The target is the (S)-ureidoglycine aminohydrolase cupin domain-containing protein from Alphaproteobacteria.

Target sequence: MIAFPDIISSSIAAEDWEPFEVGEVHMLRDDGDGKLSAGFWRATPEQAQGSTKVPCHQNEIVYIIHGHLTVETSGGEIHELKAGSCASFLKGSVNTWTVNEPTLEFFVYS

Starting antibody Fv, numbered sequentially along each chain: VH: EVQLQQSGAELVKPGASVKLSCTASGFFLFLFSVHWVKQRPEQGLEWIGRIAQFNDDTKYDPKFQGKATITADTSSNTAYLQLSSLTSEDTAVYYCARGMTFKYWGQGTTLTVSS VL: DIVLTQSQKFMSTSVGDRVSVTCKASQNVGKYFAWYQQKPGQSPKALIYSATKRYSGVPDRFTGSGSGTDFTLTISNVQSEDLAEYFCQQSYSPPHTFGGGTKLEIK

A model of the two together, with the target as the first chain:
Amino acid sequence: MIAFPDIISSSIAAEDWEPFEVGEVHMLRDDGDGKLSAGFWRATPEQAQGSTKVPCHQNEIVYIIHGHLTVETSGGEIHELKAGSCASFLKGSVNTWTVNEPTLEFFVYS
Amino acid sequence: EVQLQQSGAELVKPGASVKLSCTASGFFLFLFSVHWVKQRPEQGLEWIGRIAQFNDDTKYDPKFQGKATITADTSSNTAYLQLSSLTSEDTAVYYCARGMTFKYWGQGTTLTVSS
Amino acid sequence: DIVLTQSQKFMSTSVGDRVSVTCKASQNVGKYFAWYQQKPGQSPKALIYSATKRYSGVPDRFTGSGSGTDFTLTISNVQSEDLAEYFCQQSYSPPHTFGGGTKLEIK
């Protein structure tokens, strides 16, 4: 039996980041059942190398701590996300992400 | 705690196919890539490929194109390695590992191809 | 493919010694480089990532150094439990190739 902590905390000052497919992640919680995964993601434009098509396999909410992302929906809608922006992504959508400047976000999948 | 649990040892005949599994616990397979590595005693470690569900991307070493097929099933939190047209050269231990830095490794699955 | 060469296949040392395992890449891989330990009968264990960074729980006697093409794993104050094979790996570009391994024996 694997017991997960009832409470876990972290901050943007955390030092244990690990490479991701684009940029790096610092996980807060990921219990493996797909019901809740959350953490911080950071990337620079150089790491993203232009735009990236990202299918959304889970509902996601993000909060942009600093930086600037452009998200284009498959239907051509453009969303500019800067510091203080929140966005909600529904499972099944496919969006194109562009990292315009060094960006740090908090994300939640559910 | 992050764990990768691999399926049990396989003894198969040449020409057959086999499908090995790697079940994740302590993380959701969608976020982190799963890599497959082949190990033979005198050949060391060979990277086969990886699946990244996050961006629907699968990559292979060209040497394993046509031999290996990597898939994943997020509902069971399991990644798979299928090996086709088995020969004695496919006899090895096969590992799965998580993430771009291979921080976590499965326990390995021994595959023996014998006539 | 980026070839990683570990020129010493076998090394022998004694408890308390300092030993260095080297690995050379056929092209510049920056700091996209890792070291793994594999004890007999076990799966590989990650020691070092990004050329110099130790994973949590790895003893500080393991030190990674280098960048570009020449990399070194140094084990200071060698312990009997350090009997293992050590592999380098590049993660700069697919395929993410491994070195041939260096078996460390403890006298």

All structures here, and the effects of all sequence changes, come from computer prediction rather than measurement.

VH T101I yields a binder predicted to grip the target about as firmly as the starting design. This CDR-H3 threonine rests against target P19, and isoleucine does the same, while neighboring VH M100 picks up contact with target E21. Both side chains offer nonpolar surface to the proline ring, so the hydroxyl seems dispensable. The starting design remains the current lead.

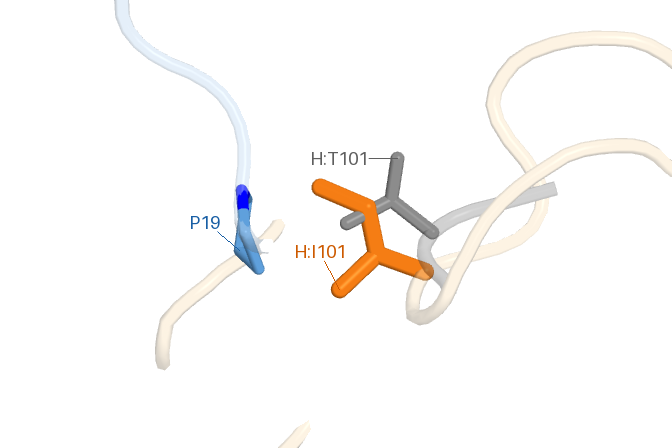
VH T101I beside target P19, with the old side chain in gray, the new one in orange and the target in blue. The close-ups each come from a single predicted structure, whose polar contacts are dashed; the text follows the consensus of the predictions, so the two can differ.

There is reason to expect that VH G99P makes binding weaker. This CDR-H3 glycine has no stable contact with the target, and the proline variant cannot be placed reliably, so contacts do not explain the loss. Proline restricts the backbone and may rule out a loop shape that glycine allows. The glycine stays.

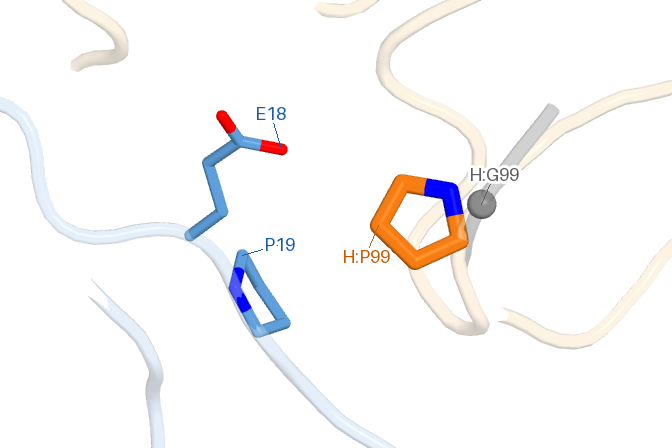
VH G99P, with target E18 and P19.

The variant bearing VH F54Y is predicted to engage the target about as tightly as the current lead. Either ring at this CDR-H2 position lies against target F20 and V54. The added hydroxyl finds no hydrogen bond on the target, which makes sense with two nonpolar partners, and the change is not kept.

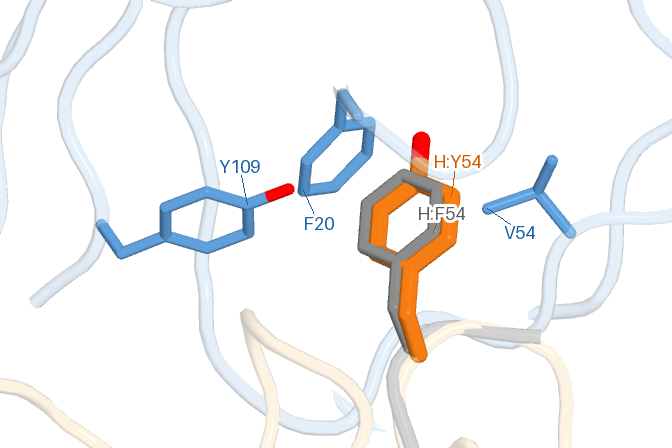
VH F54Y, with target F20, V54 and Y109.

VH F27S/F30Y/M100V yields a binder expected to hold the target more firmly than the current lead. In CDR-H1, VH F27 only grazes target D30 and G32, whereas the small, polar serine hydrogen-bonds to that aspartate. VH Y30 keeps the phenylalanine's contacts with target H57 and Y109, adds target Q58 and hydrogen-bonds to the backbone of target H57.

In CDR-H3, VH V100 settles against target P19, F20 and E21, which the more flexible methionine hardly reaches. VH F32 also gains contact with target F20, and VL Y49 with target P19. Each change has a plausible benefit, but none is tested alone. All three go into the new lead.

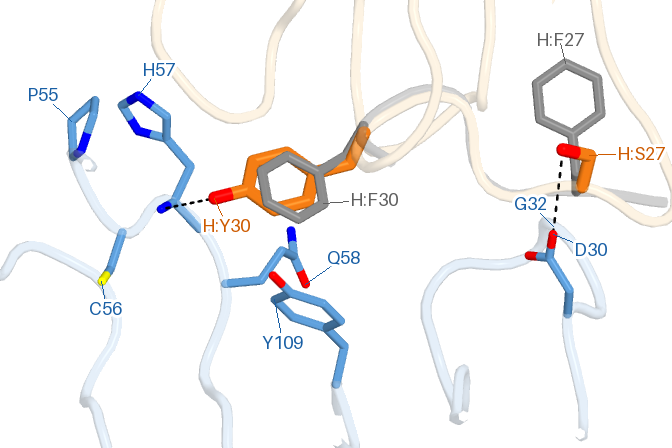
VH F27S and F30Y, with target residues including D30, H57, Q58 and Y109.

VH F28Y/Y30R/F54M can be expected to weaken binding. VH Y28 repeats what phenylalanine does, with a backbone hydrogen bond to target D30 and contacts with target G34 and Q58. VH R30 hydrogen-bonds to target Q58, but gives up target Y109 and the bond to the target H57 backbone. VH M54 keeps target F20 and trades target V54 for E21.

Elsewhere, VH L31 loses target M27, although VH Q53 gains a backbone hydrogen bond to target H57 and VH K103 a salt bridge to target E18. The lost nonpolar packing may outweigh these polar gains, but no single change can be blamed. The set is dropped.

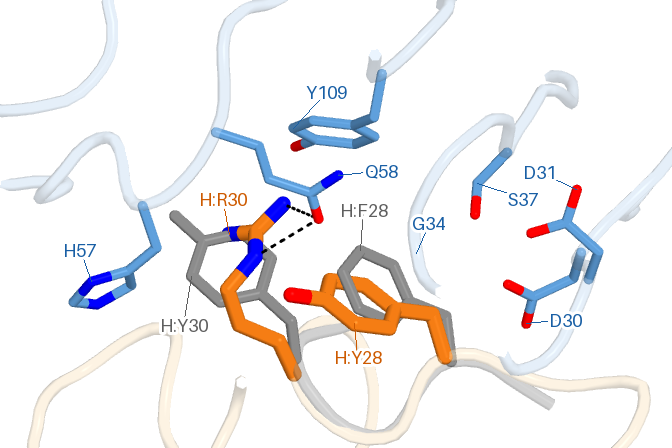
VH F28Y and Y30R, with target residues including D30, G34, H57, Q58 and Y109.

With VH G26P, the binder is predicted to engage the target less tightly than the current lead. Both residues merely skim target F4, D30 and D31, with proline also near target G32. The losses lie further along CDR-H1: VH F28 leaves target G34, VH Y30 loses its bond to the target H57 backbone, and VH F32 leaves target V25. Proline probably shifts the whole loop, and it is not retained.

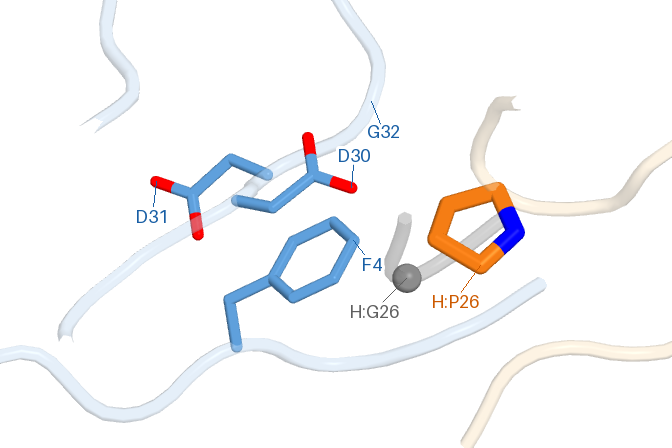
VH G26P, with target F4, D30, D31 and G32.

VH D56F gives a binder whose predicted grip is far weaker than the current lead's. The CDR-H2 aspartate sits against target P55 and H57 and hydrogen-bonds to the histidine. A phenylalanine side chain cannot make that bond and needs much more room. Either could matter, but the variant has no dependable bound model to check. The aspartate stays.

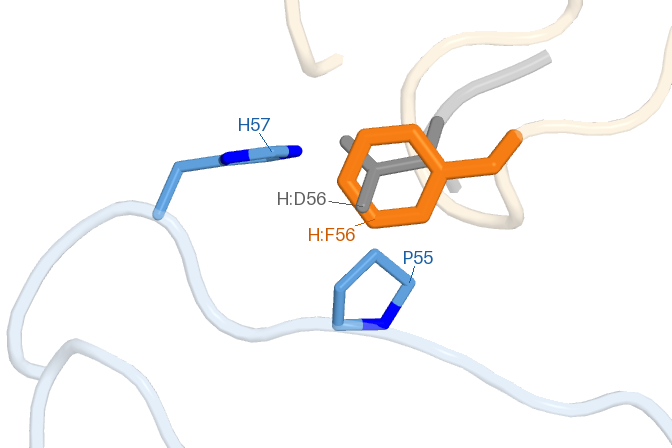
VH D56F, with target P55 and H57.

There is reason to expect that VH Y30W makes binding stronger. Tryptophan keeps the contacts with target H57, Q58 and Y109 but lacks tyrosine's bond to the target H57 backbone, suggesting that a broad ring is worth more here than that bond.

The surrounding loop also adjusts. VH G26 gains a backbone hydrogen bond to target D33, while VH F28 gains target G32 and K35 at the cost of target G34 and its bond to target D30. VH F32 loses target E18. This rearrangement may share in the benefit, and the variant becomes the current lead.

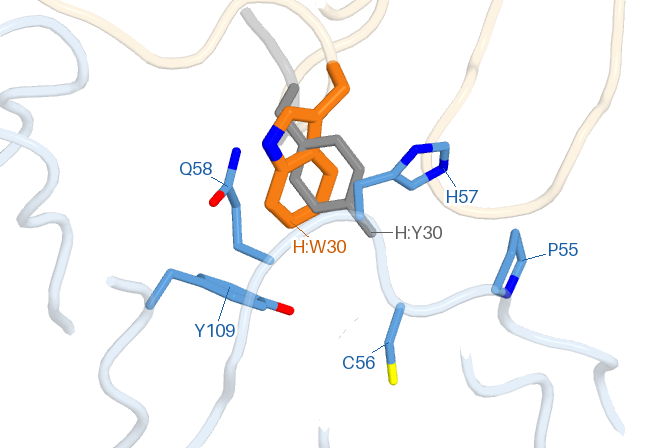
VH Y30W, with target P55, C56, H57, Q58 and Y109.

The variant bearing VH Q53D/K103R and VL K53R is modelled as engaging the target far less tightly than the current lead. VH D53 preserves glutamine's backbone hydrogen bond to target H57. At VH 103, arginine moves the salt bridge from target E18 to D16 while still touching E18. VL K53 only brushes target E15 and W17, but arginine there comes close to target R42, putting two positive charges together.

VH G26 also loses its bond to target D33, and VH F28 loses target G32 and K35, although VH F32 and F54 gain contacts. Repulsion and a disturbed CDR-H1 are both possible causes, and none of the changes is kept.

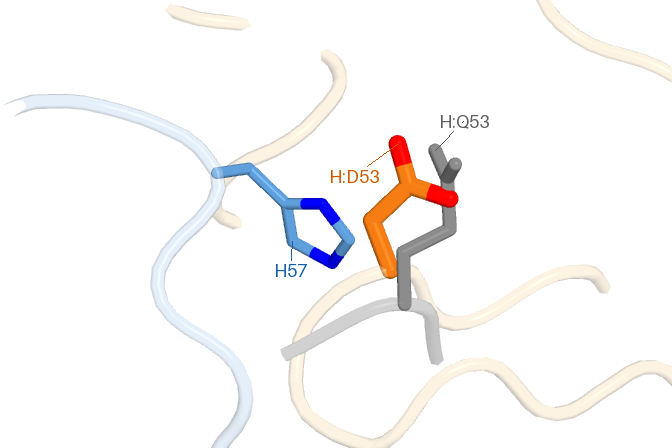
VH Q53D, with target H57.

VH F28L/A52I/F54W yields a binder predicted to hold the target far less firmly than the current lead. The smaller VH L28 keeps target G32 and S37 and makes a backbone hydrogen bond to target D30, but no longer reaches target K35, Q58 or Y109. VH I52 touches target E21 as alanine does. VH W54 keeps target F20, exchanges target V54 for E21 and T52, and hydrogen-bonds to the glutamate.

New hydrogen bonds appear elsewhere, but the salt bridges from VH R50 to target E21 and VH R98 to target D30 disappear. Added bulk around the glutamate may displace VH R50, though the changes cannot be judged separately. The lead is unchanged.

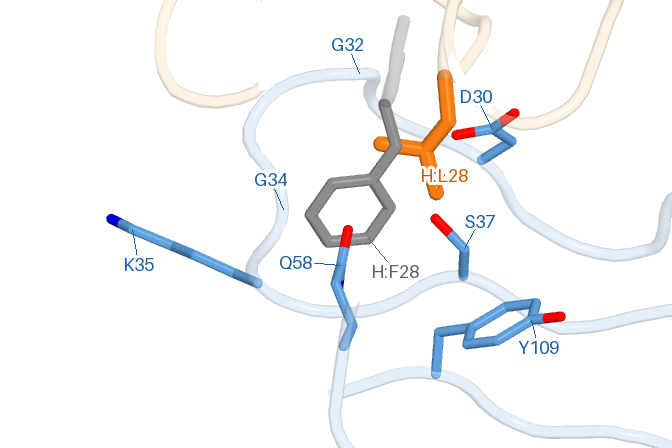
VH F28L, with target residues including D30, K35, S37, Q58 and Y109.

VH S27G/R98P with VL K53S is expected to make binding much weaker. In the current lead, VH S27 hydrogen-bonds to target D30 and VH R98 forms a salt bridge with it, while VL K53 hardly meets target E15 and W17. Removing both partners of the aspartate could be costly, as could a proline at the base of CDR-H3. The variant's placement is too uncertain to tell, and it is set aside.

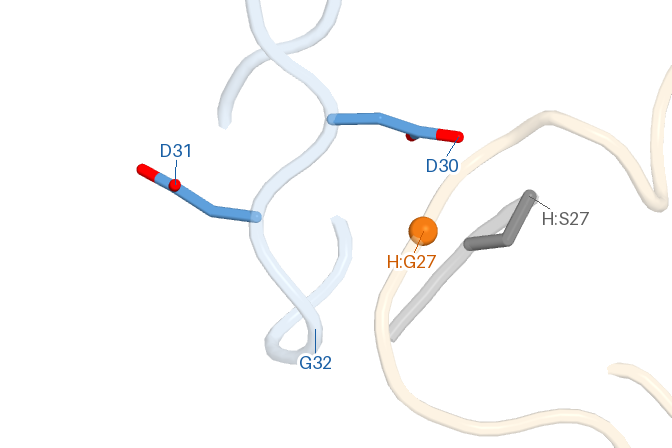
VH S27G, with target D30, D31 and G32.

The binder carrying VH G26K is predicted to engage the target less tightly than the current lead. Glycine's backbone hydrogen bond to target D33 is lost, and lysine makes only glancing contact with target D30, D31 and G32, forming no salt bridge despite the nearby acids. Together with the proline result, this suggests that the loop benefits from glycine's small size or backbone freedom. Glycine is retained.

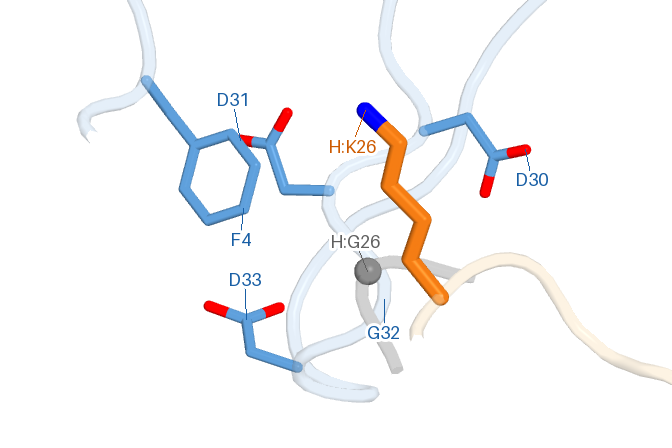
VH G26K, with target F4, D30, D31, G32 and D33.

VH F32Y produces a far looser predicted grip than the current lead has. This CDR-H1 phenylalanine nestles against the nonpolar target residues F20, V25 and M27, whereas tyrosine just grazes target M27 and D30. VH G26 also loses target D33, and VH F28 shifts from target G32 and K35 to G34. Burying a hydroxyl without a partner is costly, which may be why the ring leaves the patch. The change is dropped.

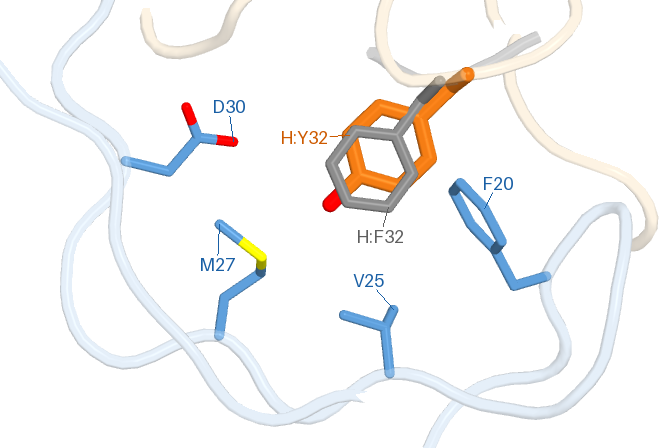
VH F32Y, with target F20, V25, M27 and D30.

There is reason to expect that VH N55D makes binding far weaker. The CDR-H2 asparagine lies against target T52, while the similarly sized aspartate holds no lasting contact. Some contacts form elsewhere, including a hydrogen bond from VH D56 to target H57, but VH G26 loses target D33 and VH F28 loses target G32. A charged group may prefer solvent to this surface, or may repel adjacent VH D56. The lead stays as it is.

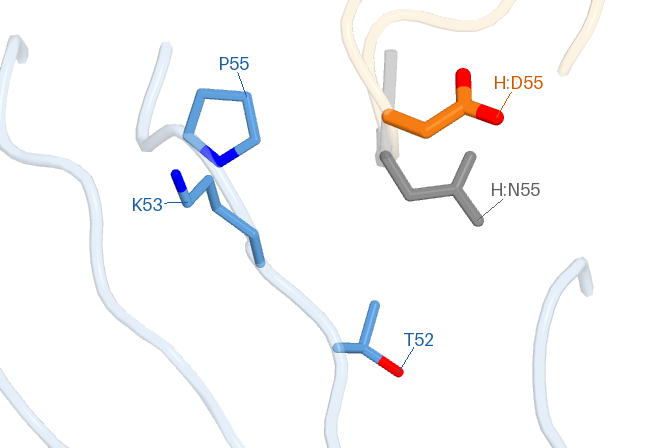
VH N55D, with target T52, K53 and P55.

The variant bearing VH N55I is predicted to engage the target more tightly than the current lead. Isoleucine meets the same residue as asparagine, target T52, and VL Y49 gains contact with target P19. The local contacts alone say little about why. A nonpolar side chain may fit better against threonine's methyl group, which would also agree with the aspartate result. This variant becomes the current lead.

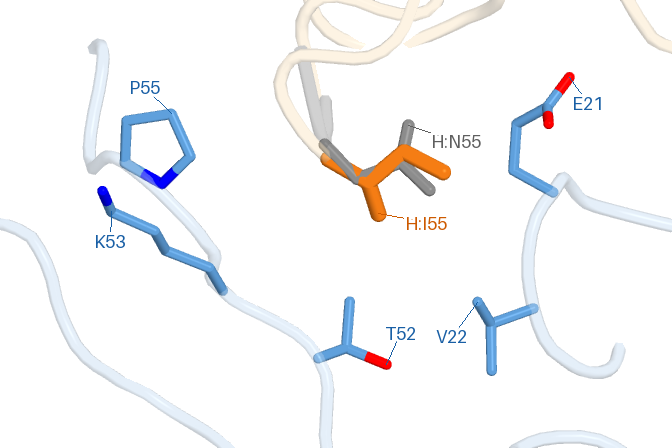
VH N55I, with target E21, V22, T52, K53 and P55.

VH F54I yields a binder expected to grip about as firmly as the current lead. Isoleucine keeps the contact with target F20 and touches target E21 in place of V54. An aromatic ring thus seems optional here, provided a sizeable hydrophobic group meets target F20. With no clear gain, phenylalanine stays.

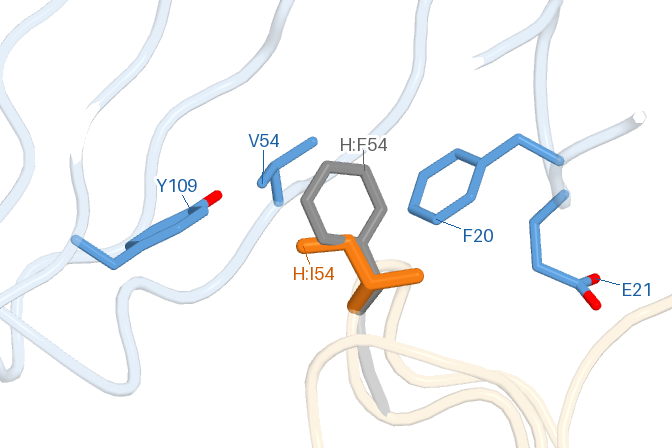
VH F54I, with target F20, E21, V54 and Y109.

VH F32Y/F54I with VL H96F is expected to leave binding about the same. VH Y32 keeps target F20 but leaves target V25 and M27 to hydrogen-bond with target D30, which loses its links to VH S27 and R98. VH I54 again trades target V54 for E21, and VL Y49 loses target E18. Neither residue at VL 96, in CDR-L3, makes consistent contact with the target. The contacts do not make clear why these losses are tolerated, and the set is not adopted.

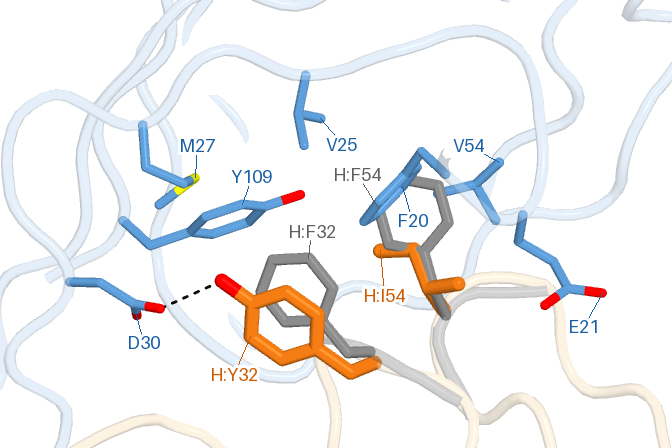
VH F32Y and F54I, with target residues including F20, E21, V25, M27, D30 and V54.

With VH F32Y alone, now alongside VH I55, the binder is predicted to engage the target less tightly than the current lead. Tyrosine gives up the packing against target F20, V25 and M27 for a hydrogen bond to target D30, and the VH R98 salt bridge to that aspartate is lost. This looks like a poor trade, so phenylalanine stays. It also suggests that VH F54I, VL H96F or both offset the tyrosine's cost in the preceding variant.

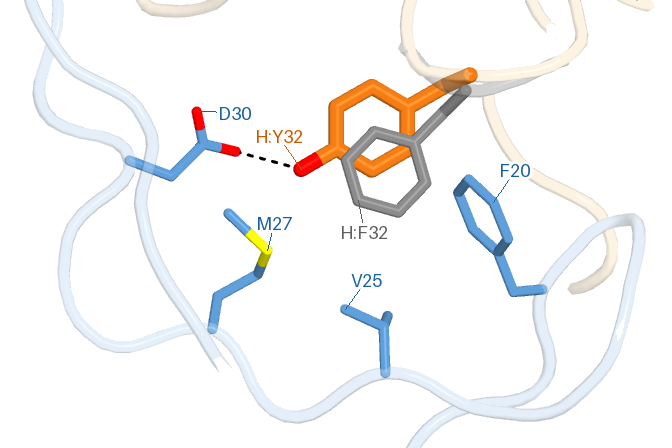
VH F32Y, shown with target F20, V25, M27 and D30.

The best design overall carries VH F27S/F30W/N55I/M100V and an unchanged VL. Its interface is modelled with confidence, and its predicted binding is far stronger than that of the starting design.

Final sequence: VH: EVQLQQSGAELVKPGASVKLSCTASGSFLWLFSVHWVKQRPEQGLEWIGRIAQFIDDTKYDPKFQGKATITADTSSNTAYLQLSSLTSEDTAVYYCARGVTFKYWGQGTTLTVSS VL: DIVLTQSQKFMSTSVGDRVSVTCKASQNVGKYFAWYQQKPGQSPKALIYSATKRYSGVPDRFTGSGSGTDFTLTISNVQSEDLAEYFCQQSYSPPHTFGGGTKLEIK

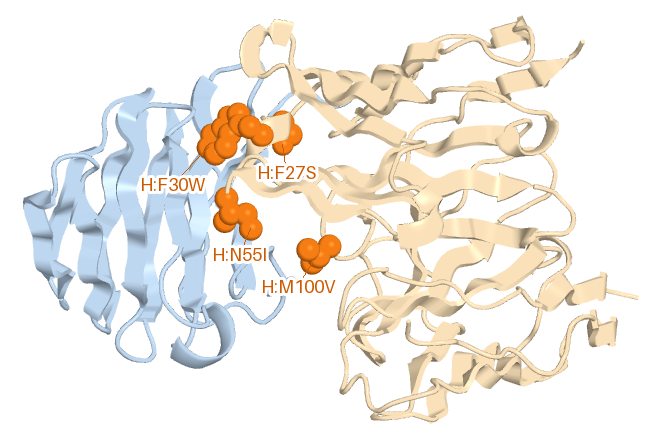
The whole final complex, with the target in pale blue, the binder in pale orange and the side chains that differ from the start as orange spheres.

Against this target, the predictions favor an interface carried mostly by VH, with aromatic CDR-H1 residues at its center. At VH 30 they prefer a broad ring, tryptophan over tyrosine, against target H57, Q58 and Y109. At VH 32 they prefer phenylalanine, with no hydroxyl, on target F20, V25 and M27. VH F28 covers target G32, K35, S37 and Q58, though its replacements appear only in combinations. In CDR-H2, nonpolar isoleucine at VH 55 is favored beside target T52, while VH 54 accepts phenylalanine, tyrosine or isoleucine against target F20. In CDR-H3, VH V100 lies along target P19 to E21, and VH 101 takes threonine or isoleucine.

Around that packing, the favored design supplies partners for the target's acids: VH S27 and R98 for target D30, VH S33 and R50 for target E21, and VH K103 for target E18. Their individual worth is not isolated, but they are sensible to preserve.

The predictions argue against proline or lysine at VH G26, proline at VH G99, a negative charge at VH 55 and a bulky ring at VH D56, and more tentatively against a positive charge near target R42. They also caution against giving up a well-seated hydrophobic contact just to gain a hydrogen bond.